Shaping an antibody against a charged face of a DUF3037 protein

The target, a DUF3037 domain-containing protein from Actinomycetes, posed a problem of mixed chemistry. Its site placed arginines and acidic side chains beside small hydrophobic patches, and covering such groups costs hydrogen bonds to water that a binder must repay. All structures and binding effects described here were computed, not measured.

Target sequence: MAARSAGQAGSAAVNEGTCAERDVFEYALLRVVPRVERGETMNAGVVLYCRARSLVVARTHLDEDRLRALDPHADPVGVRAALHAAERVCDGGDAAGQAAGDAPGSRFRWLVAPRSTVVQPGPVHTGLTCDPEAEAERLLELLVR

Starting antibody Fv: VH: QVQLVQSGGGVVQPGRSLKLSCLASGYNFEDQFYNWVKQRPGRGLEWIGRILPGSGYSHYNQDFKDRFTISRDKSKNTLYLQMNSLRPEDTAVYYCARTRYQSLADWGQGTLVTVSS VL: DIQMTQSPSTLSASVGDRVTITCKASENVDYYLSWYQQKPGKAPKLLIYGASELDTGVPSRFSGSGSGTDFTLTISSLQPDDFATYYCGQFRYYRYTFGQGTKVEVK

Heavy and light chain residues carry the prefixes H: and L:, target residues carry none, and numbering is sequential along each chain. Each candidate was built on and compared with the template, the best design so far.

The first candidate, H:N28->Y + L:Y32->Q, left predicted affinity about the same. In CDR-H1, the larger H:Y28 lay against G93, A100 and G101, where asparagine had only grazed the loop. In CDR-L1, glutamine gave up the tyrosine's packing with R59 and hydrogen bonds to E87 and the T60 backbone. The pose shifted, and gains may have offset losses. The template was retained.

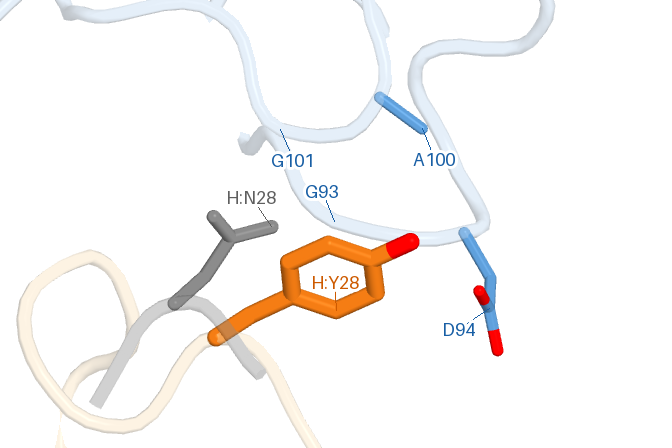
H:N28->Y near G93, A100 and G101, with the old side chain gray, the new one orange and target residues blue. The close-ups each come from a single predicted structure, whose polar contacts are dashed; a bond that most other predictions lack is treated as absent in the text.

With H:R50->Y + H:Y57->V, predicted affinity decreased sharply. In the template's CDR-H2, H:R50 formed a salt bridge with E133, while H:Y57 rested against R53, L55 and P132 and hydrogen-bonded to D131 and E133. The candidate could not be placed reliably, plausibly because it removed both a complementary charge and a broad ring.

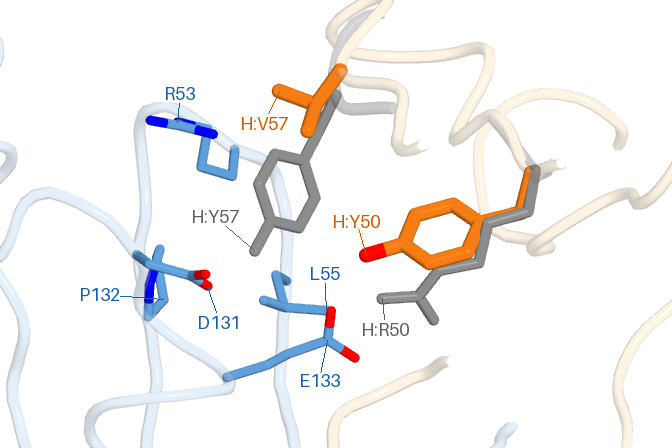
H:Y57->V + H:R50->Y laid onto the template's pose, near R53, L55, D131 and E133.

H:Q102->N + L:Y31->H increased predicted affinity. In CDR-H3, the shorter amide kept its hydrogen bond to R59 and added one to E87. In CDR-L1, where tyrosine had only brushed H84, histidine nestled against T60 and H84 and hydrogen-bonded to H84 and E87. Compact polar groups seemed to suit this patch, although neither substitution was tested alone. Both entered the template.

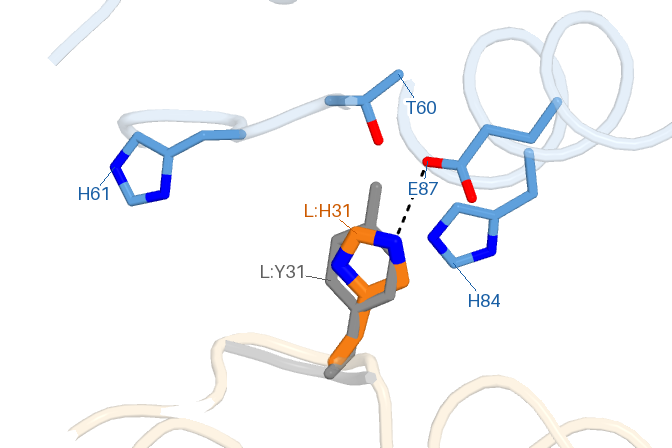
L:Y31->H beside T60, H84 and E87.

Predicted affinity decreased with L:D30->Q + L:Y94->H. Neutral glutamine forfeited the aspartate's salt bridge to R145. In CDR-L3, histidine found a hydrogen bond to D131 but lost the tyrosine's contacts with V57 and R59. H:N102 and L:F91 also lost hydrogen bonds to R59, so the new bond was probably poor compensation.

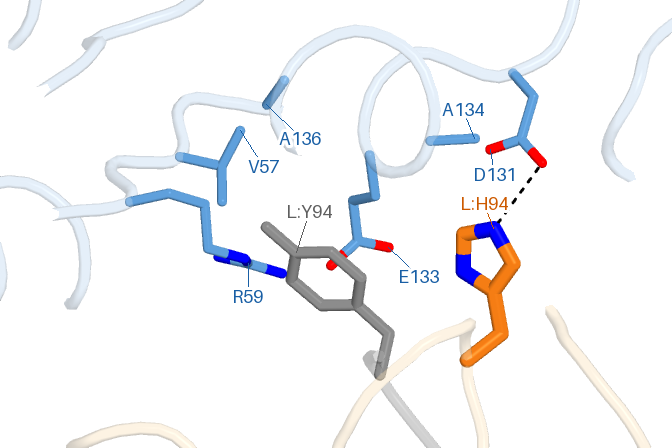
L:Y94->H among V57, R59, D131 and E133.

H:Y57->K + L:F91->D + L:Y93->R brought a large decrease in predicted affinity, and no dependable pose emerged. Previously, L:F91 had hydrogen-bonded through its backbone to R59, and L:Y93 had leaned on E137. Lysine might seem a natural partner for D131 and E133, but it lacks the flat surface H:Y57 offered L55 and P132.

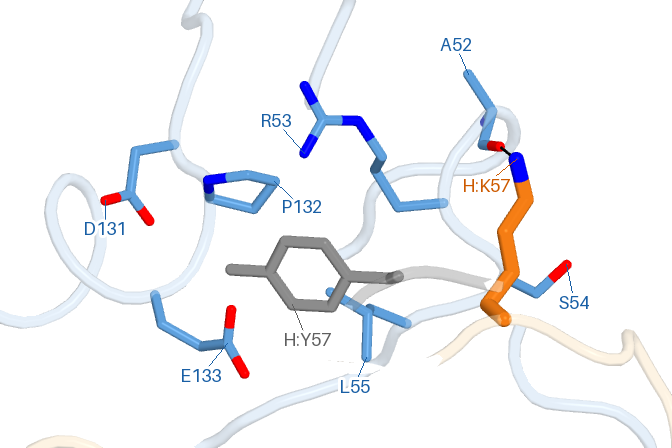
H:Y57->K near R53, L55, D131, P132 and E133.

For H:Y57->L + L:H31->R, predicted affinity also fell steeply. Leucine offered hydrophobic bulk without a hydroxyl for the acidic residues, and arginine replaced the compact histidine that had bonded to H84 and E87. With the pose uncertain, either explanation remained an inference.

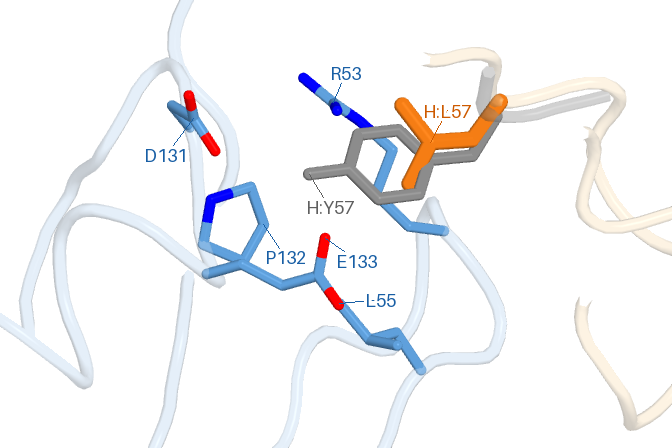
H:Y57->L laid onto the template's pose, near L55, D131, P132 and E133.

Combining H:G54->A + L:R92->S + L:Y93->K increased predicted affinity. Alanine added a faint touch on S54, and lysine lay against E137 as tyrosine had. Serine surrendered the arginine's salt bridges to E137 and E141 and its backbone bond to R59, but removed a positive charge near R145. Relieved repulsion may have helped, as may a new salt bridge between H:D31 and R107. All three were carried forward.

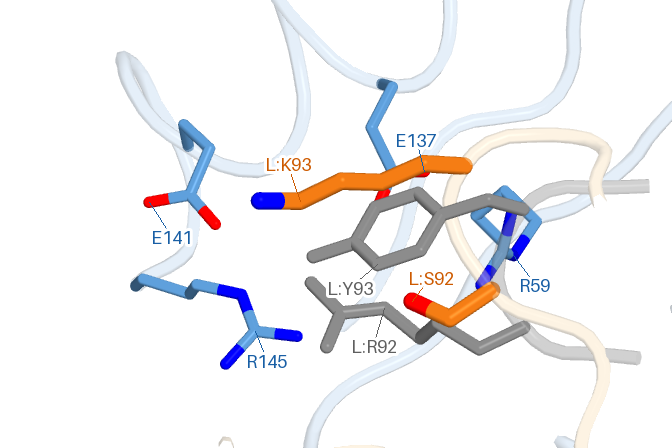
L:R92->S + L:Y93->K near R59, E137, E141 and R145.

Predicted affinity held roughly steady with H:R100->N + L:F91->H. Both original residues had met the target only lightly. Asparagine gained a hydrogen bond to the A95 backbone, while histidine made no lasting contact. The pose moved, adding bonds elsewhere but breaking others, including that from the H:Y101 backbone to D91. The template stood.

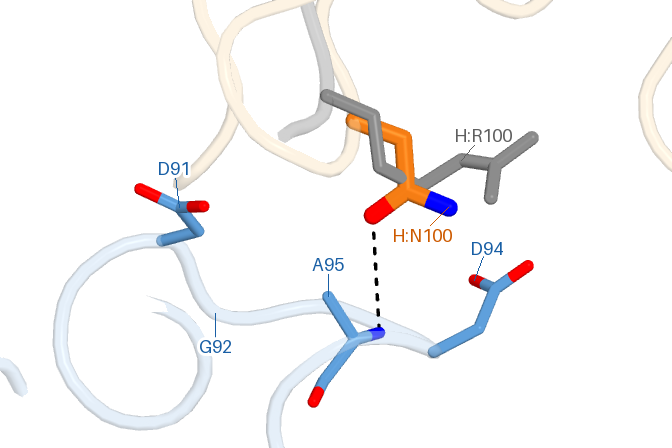
H:R100->N beside D91, D94 and A95.

H:Y27->F + H:Y101->W + L:Y94->I made little difference to predicted affinity. H:F27 lost the tyrosine's contact with G93. Tryptophan preserved the backbone bond to D91 and contact with A95, though not with R88, and isoleucine sat against E133 and A134 like its predecessor. These positions apparently tolerated other hydrophobic groups, but none was adopted.

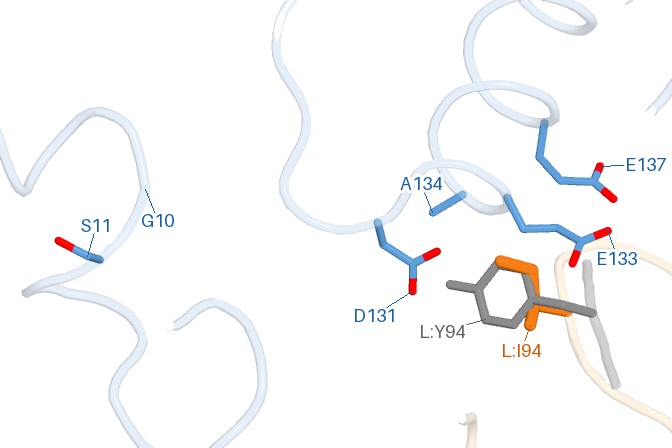
L:Y94->I near E133, A134 and E137.

An increase in predicted affinity followed H:Y34->T + L:Y94->F. Neither residue at H:34 made steady target contact, so any effect there was presumably indirect. Tyrosine at L:94 had by then been lying against E133 and A134, whereas phenylalanine settled against V57, R59 and E133. Losing the hydroxyl may have eased burial there, and H:N102 also hydrogen-bonded to E87. The pair joined the template.

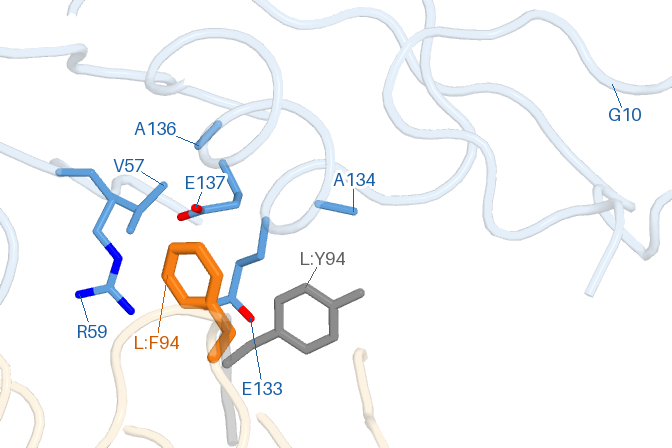
L:Y94->F among V57, R59, E133 and A134.

The candidate H:L52->F + H:Y57->R + H:Y101->F greatly decreased predicted affinity and yielded no trustworthy pose. H:L52 and H:Y57 had both covered L55, while H:Y101 had lain against R88 and A95. A bulkier ring at H:52 could have crowded that patch, and arginine at H:57 put positive charge where tyrosine had met R53.

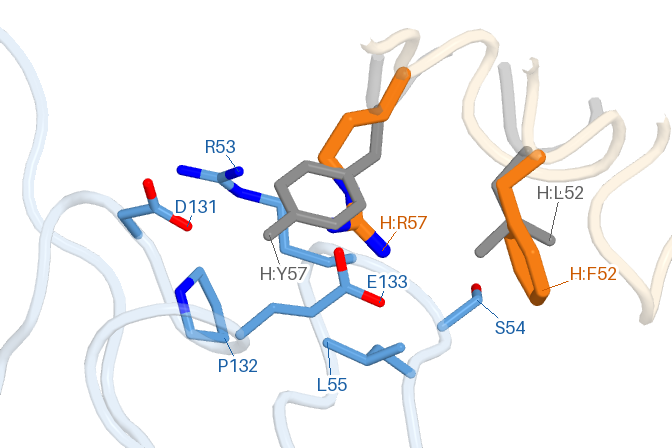
H:Y57->R + H:L52->F near R53, L55, D131 and E133.

After H:Q32->N + H:A54->L, predicted affinity was essentially unchanged. The amide at H:32 only skimmed D91 before and after. Leucine made fuller contact with S54 than alanine had, but extra surface against a small polar residue seemed to be worth little. Neither substitution was kept.

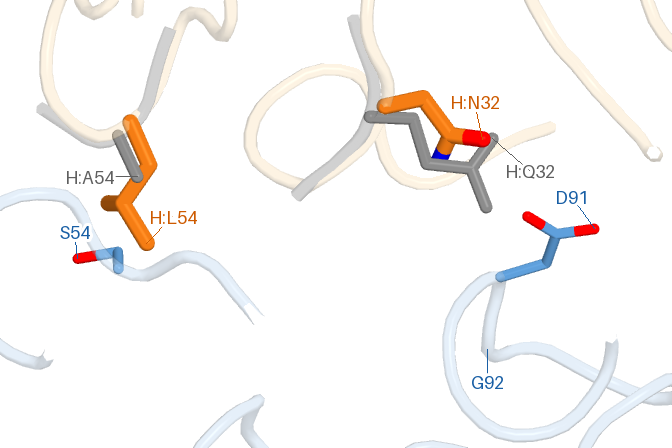
H:Q32->N + H:A54->L near S54, D91 and G92.

H:S55->Y + H:Y57->W + H:N102->K decreased predicted affinity substantially. In a shifted pose, H:Y55 traded serine's bond to the R53 backbone for one to E21. Tryptophan still covered D131, P132 and E133 but lost the tyrosine's hydrogen bonds and its contacts with R53 and L55, suggesting that aromaticity alone was insufficient. Lysine bonded to the A58 backbone instead of bridging R59 and E87.

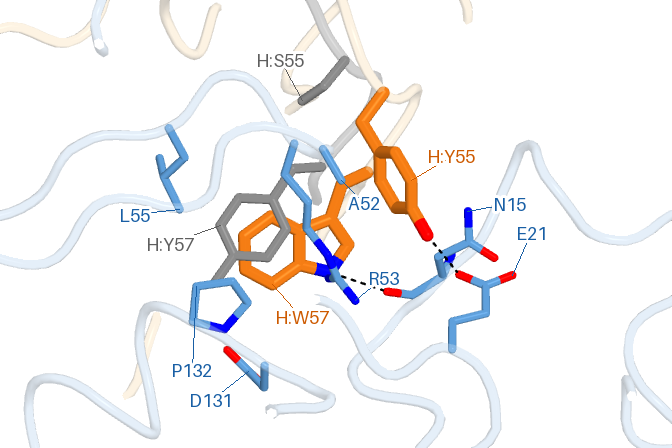
H:Y57->W + H:S55->Y near E21, R53, L55 and D131.

Predicted affinity dropped markedly with H:R100->V + L:D30->P + L:F94->E. H:100 stayed peripheral, but proline abolished the aspartate's salt bridge to R145 and hydrogen bond to H61. Glutamate bonded to the A134 backbone, yet left V57 and R59 and brought negative charge near E16 and D131, probably a repulsive arrangement.

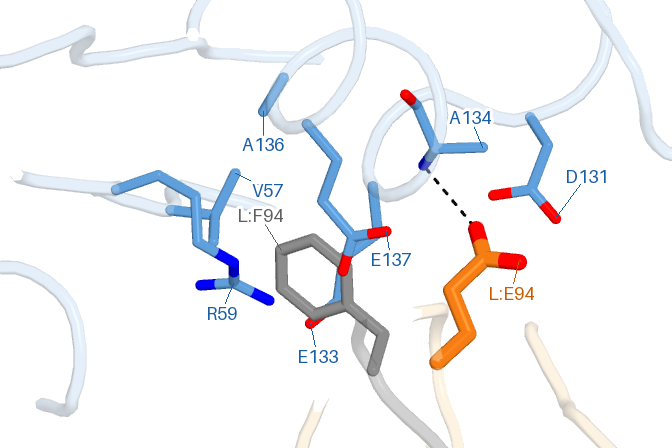
L:F94->E near V57, R59, D131 and A134.

The best design overall carried H:Y34->T + H:G54->A + H:Q102->N + L:Y31->H + L:R92->S + L:Y93->K + L:Y94->F. Its predicted affinity was far above that of the starting antibody, with a confidently modelled interface.

Final sequences: VH: QVQLVQSGGGVVQPGRSLKLSCLASGYNFEDQFTNWVKQRPGRGLEWIGRILPASGYSHYNQDFKDRFTISRDKSKNTLYLQMNSLRPEDTAVYYCARTRYNSLADWGQGTLVTVSS VL: DIQMTQSPSTLSASVGDRVTITCKASENVDHYLSWYQQKPGKAPKLLIYGASELDTGVPSRFSGSGSGTDFTLTISSLQPDDFATYYCGQFSKFRYTFGQGTKVEVK

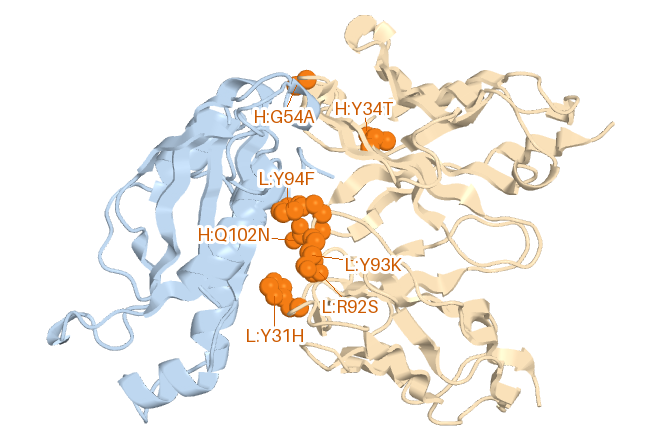
The final complex, with the target pale blue, the binder pale orange and side chains that differ from the start as orange spheres.

Because substitutions came in groups, individual preferences remained inferences. The predictions most consistently favored tyrosine at H:57, with a ring for R53, L55 and P132 and a hydroxyl for D131; every candidate replacing it fared much worse. Around it, the best design kept H:F33 and H:L52 over L55 and a positive H:R50 opposite E133. The predictions also favored compact hydrogen-bonding groups at H:102 and L:31 around E87, an acid at L:30 facing R145, and phenylalanine at L:94 against V57 and R59. They argued against neutralizing L:30, placing an acid at L:94 and, more tentatively, keeping arginine at L:92 near R145. Added bulk at the margins, as at H:28 and H:54, brought no net predicted benefit.